Client: I have a 64-residue minibinder designed against a flagellar hook-length control protein-like C-terminal domain-containing protein from Desulfuromonas.

Target: MTTLLHRLDSSSNVANALFTAINLVPLSAQQKRAVEGALTPEQWTHLETLTKDLGSDFKSAGARILFNLSHNLGLDYEQLLSQQKSDQAAQTLKGALMTLAEHDDLPDIVRDSSRQMVQQLDVLQLTRVRFAQEGILFLPLPFEFMEQGYALVEQRQGGSDGEEVSHVVTLNMSLEGLGAVQANLLFEQQALFVRILCEDDESQAALEKSLAELEEALAPFAVRSIQVAQGVEDPAVELINRLQPHHDNVFDARV

Starting design: SFKKKIKKALKKAAEEIEELLEELEELEDDDDDDDDEEAEEEYIEITIRKVMKTIAYIFLMFIL

This is the structural model for those sequences.
Amino acid sequence: MTTLLHRLDSSSNVANALFTAINLVPLSAQQKRAVEGALTPEQWTHLETLTKDLGSDFKSAGARILFNLSHNLGLDYEQLLSQQKSDQAAQTLKGALMTLAEHDDLPDIVRDSSRQMVQQLDVLQLTRVRFAQEGILFLPLPFEFMEQGYALVEQRQGGSDGEEVSHVVTLNMSLEGLGAVQANLLFEQQALFVRILCEDDESQAALEKSLAELEEALAPFAVRSIQVAQGVEDPAVELINRLQPHHDNVFDARV
Amino acid sequence: SFKKKIKKALKKAAEEIEELLEELEELEDDDDDDDDEEAEEEYIEITIRKVMKTIAYIFLMFIL
């Protein structure tokens, strides 16, 4: 737990590590040629395709790629190996990074960077497993316009007979110029409740100006309330708090 | 056909996010802009609009 919490405190680099690994941006032309020679043509082609799909271009990524984000990152790498799908495992980002990390002929900076990125993917995998034990889906959001972005998705059963199902979607992010933002969406009994938490009065006023756009984008649903309040926690701190063994029922957008 | 309405809303949100990304890229490419306060305010406004569409996109994707 302590080691995981320490690595999550460094989780501000998760999105940066993913974009760096995907783009291989810090490499010279000579280093890029060495990397291309170390990967199979299939790995190189899929890495190039993955970097185009995981960029901030939603037209290229489409809902399919974002929906399957954890698979494309290789968060199920070990499961693919256990199912004897080694070709598919090798085509994930984790698989490509592990190939680079273990290649004897590559410069140390490439191998060490690849190793660090594999370690960061390991932290994401552990985080996903911990939330899955509580029925919560953890999804890192590697968008360039947000830092430390992630979503938590859960279903809750309520009522005396257990037939009432609610969906809770939480997005945590840090935005340049605005700071930490948390969006909580509760869909229950055909009503949608939305609460956005932010840092201060200035952020609140700015966010309130755009609530109509959010309500319009949610238009298929009956939005019962949308409000902005203060009291947001840093995304990494909030993630750590949610991972603690003792936690309260913290979501109530109906207030 | 409620799922069809959700799919339509997802497509619309994705298109609007891409439009806002193009606006941000155009704003960031202006190297000769000496009016930092006006550019910063416009950047923040566009970013918030993109965030709102992204929140909706993520929710709609998981509800679908």

How does it sit?

Consultant: Every structure and effect here comes from prediction, with no binding measurements behind it. The binder has two helices. The second lays I48, V51, M52, I55, I58, F59 and F62 into a hydrophobic groove between the target's strands and helices, while its R49 forms a salt bridge with target E213. The first touches target P220 and F221 through F2 and its neighbours, and the loop around target F58 through I17 and E18. We compare each variant with the incumbent, the best design so far.

Client: Do L21Y, Y43R and A56Y together make the binder stick better?

Consultant: No, predicted binding is worse. Binder position 21 loses target S56, and position 43 loses a faint contact with target E176. Y56 still meets target A217 and L218, but the pose shifts and binder F2 and I6 leave target F221. Tyrosine may be too bulky where alanine faced the target helix, though it isn't tested alone.

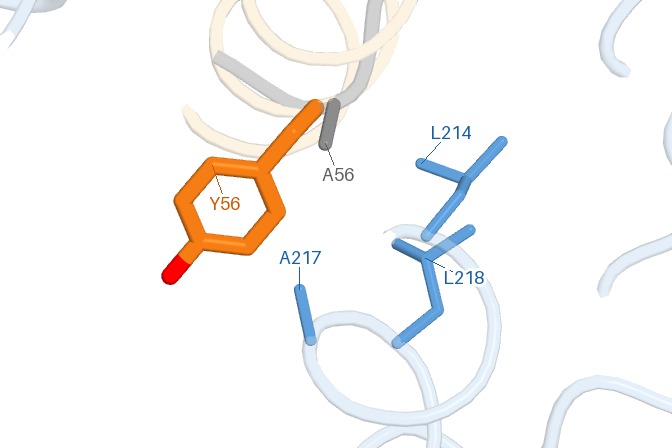
Binder mutation A56Y beside target L214, A217 and L218, with the old side chain gray, the new one orange and target residues blue. In every panel, a dashed line is a polar contact in that particular model; the text goes by what most predictions agree on, which may be fewer bonds.

Client: If the incumbent acquires I55F, Y57E and M61A, which way does binding move?

Consultant: Downward, in the prediction. F55 reaches more of the target's strands, but E57 gives up tyrosine's packing on target F58 and L66 and its hydrogen bond to the target A63 backbone. A61 only grazes target F67. Those losses plausibly outweigh anything the ring adds.

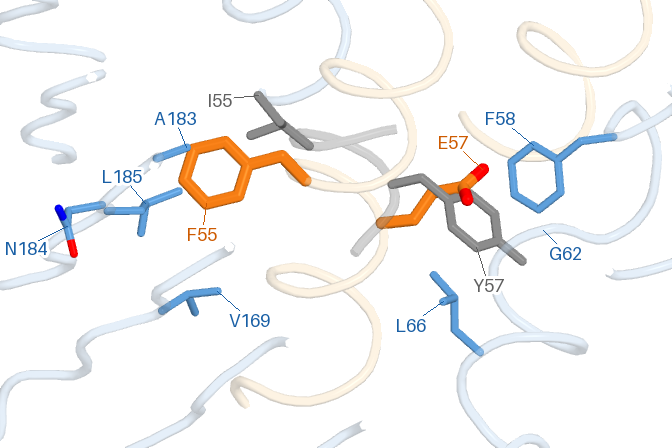
I55F and Y57E with target F58, L66, V169, A183 and L185.

Client: Which binds more tightly, the E18R and T54V variant or the incumbent?

Consultant: The incumbent is predicted to. Arginine removes a like-charge pairing with target D57, but also loses E18's hydrogen bonds to the backbone of target F58 and K59. V54 trades target F143 and F145 for F58, and the pose shifts. Either mutation could be responsible.

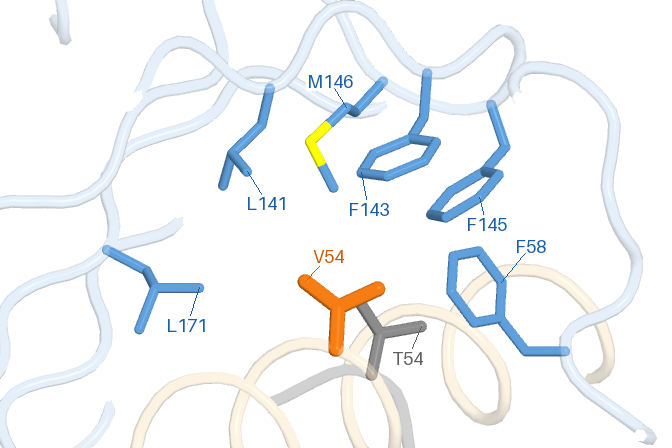
T54V with target F58, F143, F145 and M146.

Client: What is the net effect of I48Q, Y57H and M61L?

Consultant: A large predicted loss, and the binder has no reliable placement. In the incumbent, I48 rests against target L178, A206 and L207, while Y57 and M61 cover target L66. A polar glutamine in that greasy patch is one suspect, and losing the tyrosine is another.

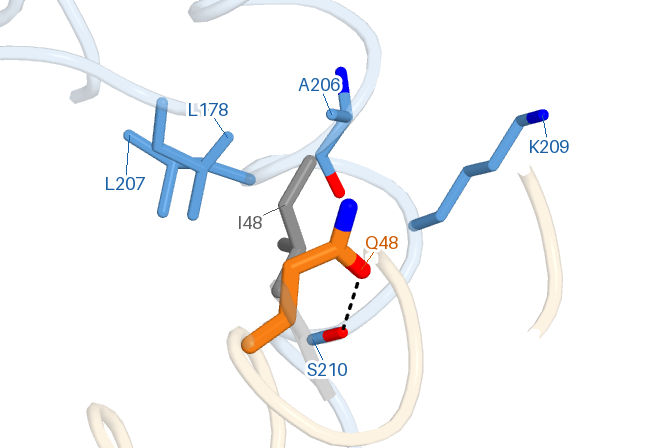
I48Q with target L178, A206, L207 and S210.

Client: Do R49E and I63V leave binding better or worse?

Consultant: Much worse, as modelled. V63 keeps target H167 and F221 and adds F187. E49, however, replaces the salt bridge to target E213 with two neighbouring negative charges, and the pose shifts. The charge reversal is the likelier cause.

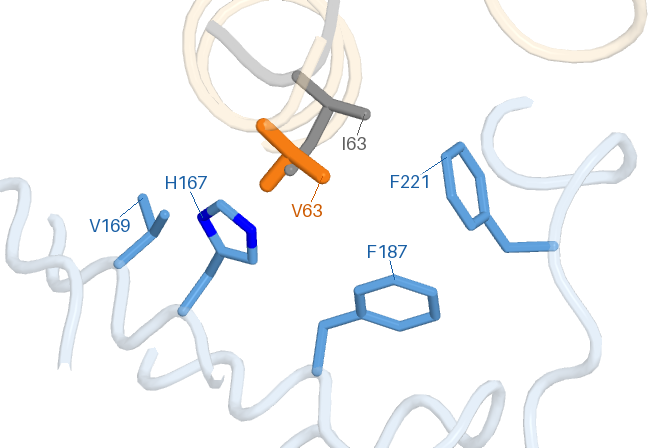
I63V with target H167, V169, F187 and F221.

Client: Does the binder hold on better with E18K and I58T?

Consultant: No, the prediction is weaker binding. K18 lets go of the target loop that glutamate held. T58 still touches target L171, but brings a hydroxyl into hydrophobic surroundings, which may be costly. The pose shifts, and binder F2 and A9 lose target P220.

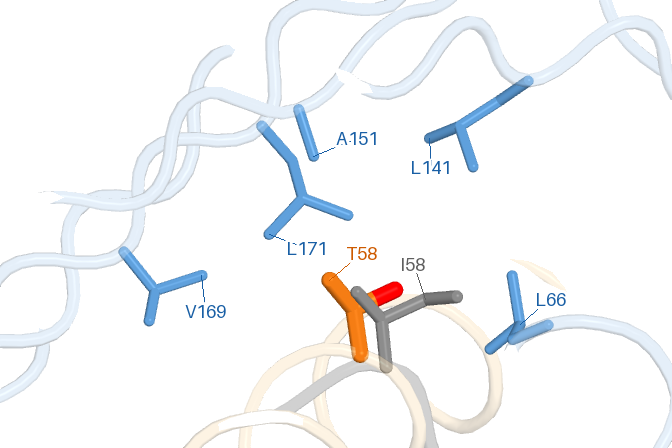
I58T with target L141, A151, V169 and L171.

Client: Suppose it takes K12R, E18M and I58M. Where does binding go?

Consultant: Sharply down, by prediction. R12 loses a marginal contact with target E216, and M18 makes no lasting contact. M58 reaches target L66, L139, A151 and V169 in place of L171, while the pose shifts and binder F2 and I6 leave target F221. Touching more residues at one position need not mean a better overall fit.

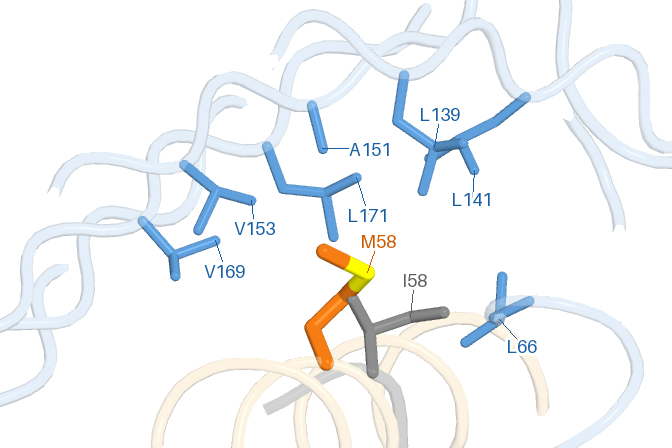
I58M with target L66, L139, A151, V169 and L171.

Client: Compare L21E, I44F and I48V with the incumbent. Which is tighter?

Consultant: The variant is predicted to be, so it becomes the incumbent. F44 keeps target L178 and adds A206, while V48 retains isoleucine's contacts with target L178, A206 and L207. A larger ring beside a smaller branched residue may fit this end of the groove better. E21 now sits near target D57 in place of binder E18, so a like-charge pairing remains. No single mutation can take the credit.

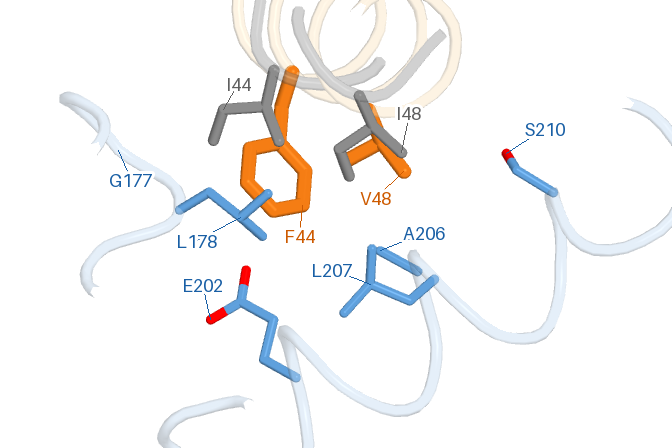
I48V and I44F with target G177, L178, E202, A206 and L207.

Client: What is the net result of adding K50L and F62S?

Consultant: A predicted gain, and both are carried forward in the new incumbent. L50 meets target F145 as lysine did, but offers that ring an uncharged, hydrophobic partner. S62 gives up target L139 and A151, keeps V153 and hydrogen-bonds to H167. Binder E21 also settles against target F145, although binder E25 comes near the like-charged target E144. Either mutation, or both, could drive the gain.

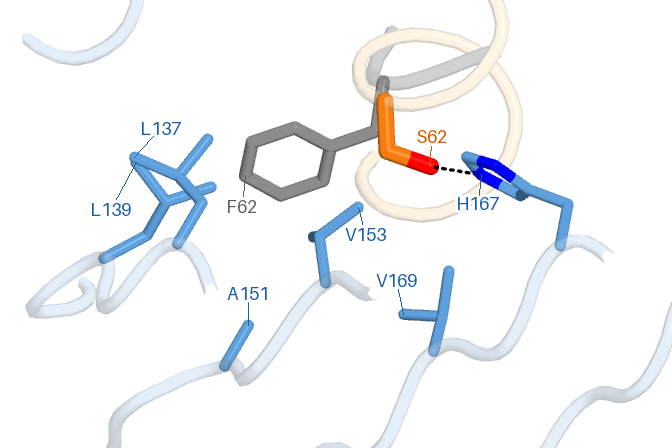
F62S with target L139, A151, V153 and H167.

Client: Tell me whether M52I and M61L are better or worse.

Consultant: Neither; predicted binding is about equal, so the incumbent stays. I52 loses target I196 and L207 but keeps S210 and L214 and adds E213. L61 keeps target L66 and drops F67. Both positions seem to tolerate some change in hydrophobic shape.

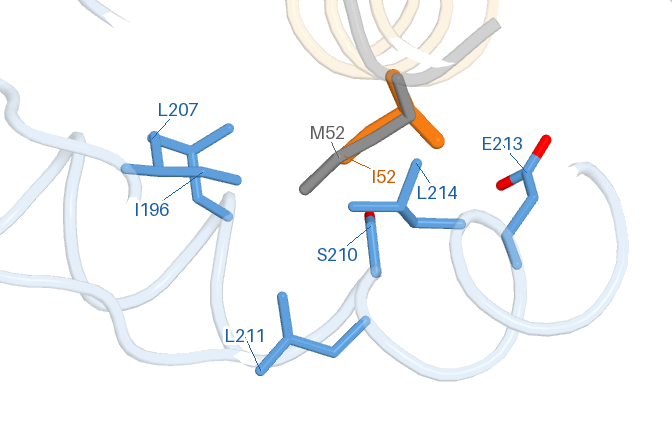
M52I with target I196, L207, S210, E213 and L214.

Client: Do F2I, L10H and I58V improve the grip?

Consultant: No, computed binding stays roughly where it is. I2 loses target F221 and only brushes P220, H10 meets target F58 as leucine did, and V58 keeps target L171 but loses L141. So binder F2 looks dispensable here, and its release in earlier variants may have been a symptom of the shifted pose.

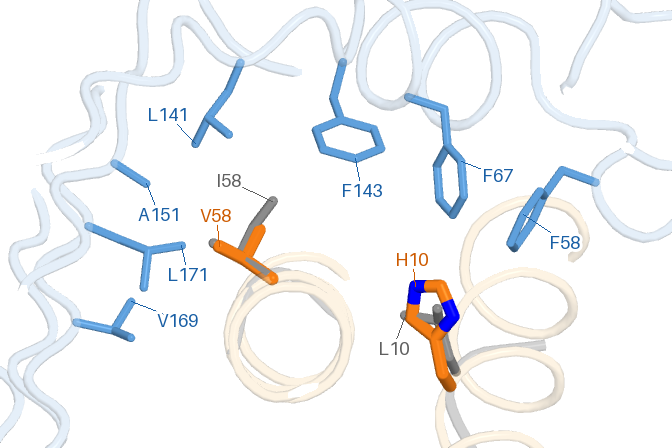
I58V and L10H with target F58, L141 and L171.

Client: If the incumbent picks up F44H and I58V, which direction does binding take?

Consultant: Probably none; the prediction is flat. H44 only skims target L178 and A206, where phenylalanine also covered G177 and E202. V58 again keeps target L171. Phenylalanine at binder position 44 therefore seems inessential, despite arriving in an improved variant.

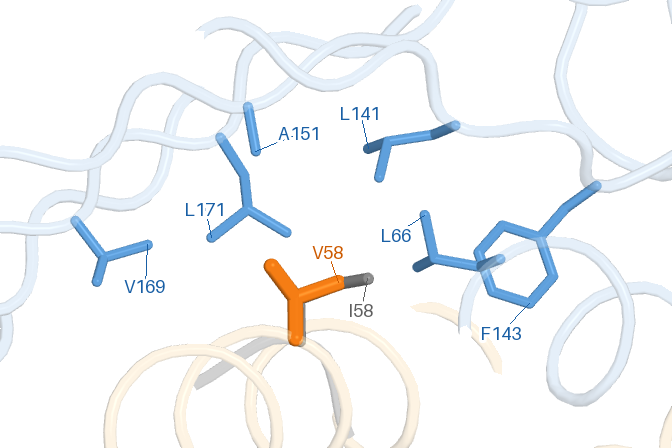
I58V with target L141, V169 and L171.

Client: Between the incumbent and K53Y, I55Y and F59I, which binds more tightly?

Consultant: The incumbent, by a wide predicted margin. Y53 moves from target E213 to A217. Y55 hydrogen-bonds to the target A183 backbone but loses L185 and L214. I59 keeps only target L185 and L218 from a pocket that also includes H167, V169, F187, L192 and F221. The pose shifts, and binder S62 loses its hydrogen bond. Underfilling that pocket and crowding position 55 are both plausible causes.

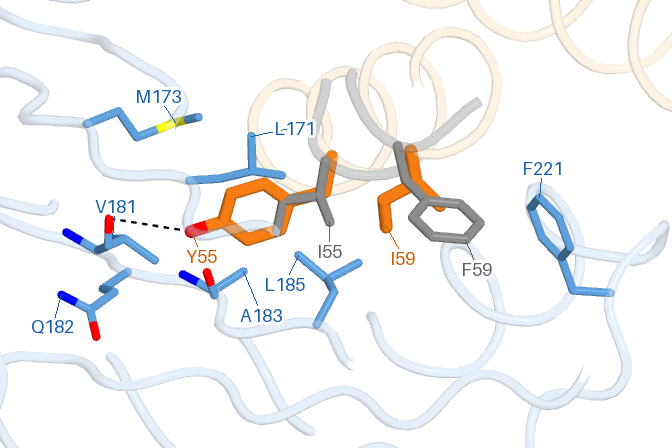
I55Y and F59I with target L171, M173, A183, L185 and F221.

Client: What do E18R, E21W and M52L do on balance?

Consultant: No net effect is predicted. W21 spreads over target F143, E144 and F145, R18 loses target K59, and L52 loses target I196 while keeping L207, S210 and L214. The added aromatic contact brings no evident benefit, unless the losses mask it. Binder E18 had already lost its hydrogen bond to the target K59 backbone in this incumbent, which may make it easier to replace.

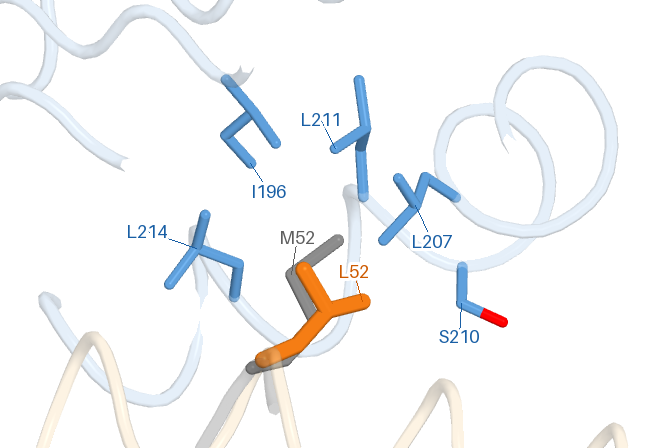
M52L with target I196, L207, S210 and L214.

Client: Is binding better or worse with A14Y, I17V and L60R?

Consultant: Far worse in the prediction, which finds no dependable pose. In the incumbent, A14 and I17 lightly touch target S60 and F145 respectively, and L60 lies against target F221. Tyrosine may not fit in alanine's space, or arginine may put charge at a hydrophobic contact. This variant can't separate those possibilities.

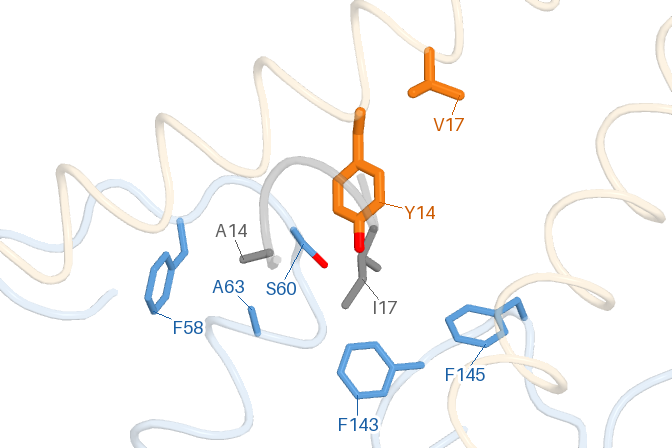
A14Y and I17V, laid onto the incumbent's pose, with target F58, S60, F143 and F145.

Client: Do D36S and M52L make it stick better?

Consultant: No, expected binding is about the same. Binder position 36 stays clear of the target with either residue. L52 again holds target L207, S210 and L214 without I196, supporting leucine as a stand-in for methionine.

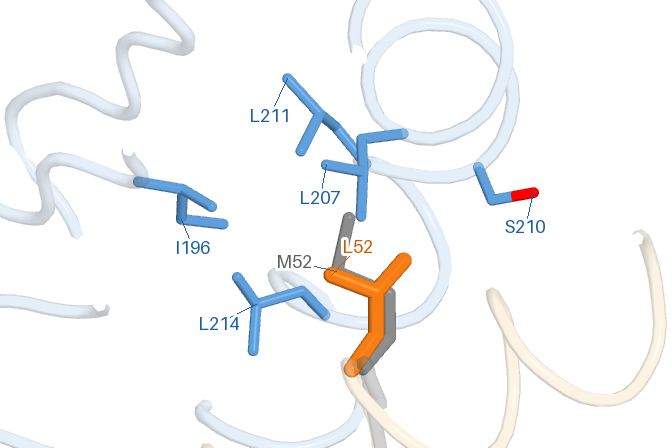
M52L with target I196, L207, S210 and L214.

Client: And if it acquires I6V and E18K, where does binding head?

Consultant: Most likely nowhere; the prediction stays level. V6 preserves the contact with target F221, and K18 loses target K59 at no apparent cost.

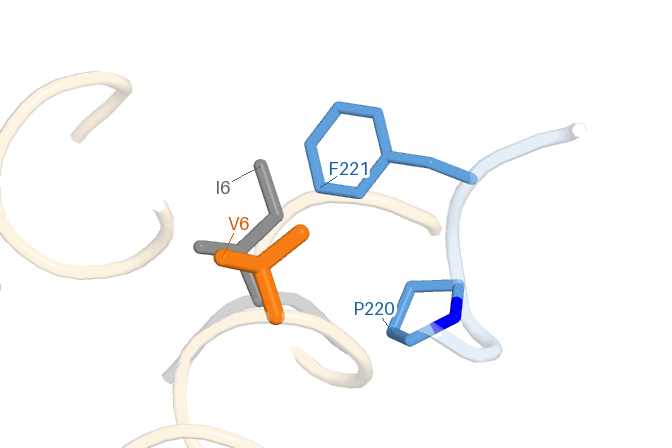
I6V with target P220 and F221.

Client: Which design is best overall?

Consultant: The one carrying L21E, I44F, I48V, K50L and F62S. It is predicted to bind far better than the start, with a confidently modelled interface.

Final design: SFKKKIKKALKKAAEEIEELEEELEELEDDDDDDDDEEAEEEYFEITVRLVMKTIAYIFLMSIL

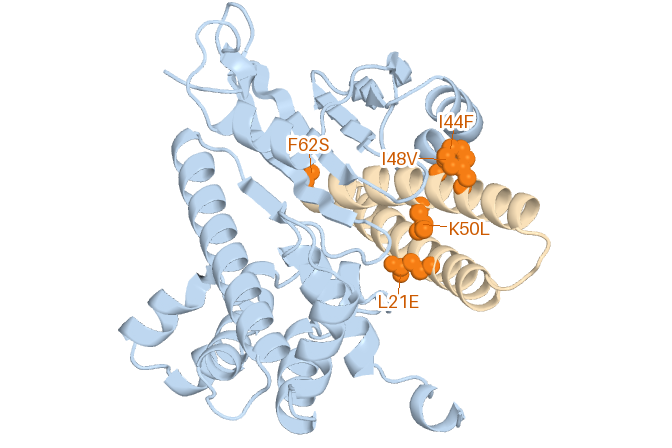
The final complex, with the target pale blue, the binder pale orange and side chains that differ from the start as orange spheres.

Client: So what does this target want from a binder?

Consultant: The predictions favor a helix that fills the hydrophobic groove with closely fitted side chains. On the binder, that means phenylalanine at 59 for the pocket around target L185 and F187, isoleucine at 55, and aliphatic residues at 48, 51 and 60. Position 52 accepts methionine, leucine or isoleucine, 58 accepts isoleucine or valine, and 61 accepts methionine or leucine.

Alongside these, they favor keeping binder R49 opposite target E213, Y57 bonded to the target A63 backbone, and a small residue at 56. The best design also pairs binder L50 with target F145 and binder S62 with target H167. Binder positions 2, 6, 10, 18, 21 and 44 are more forgiving in that design.

They disfavor variants with negative charge at binder position 49, polar or charged residues at 48, 58 or 60, bulky rings at 14, 55 or 56, a smaller residue at 59, or no tyrosine at 57. Each of those comes with other mutations, so the individual warnings remain inferences.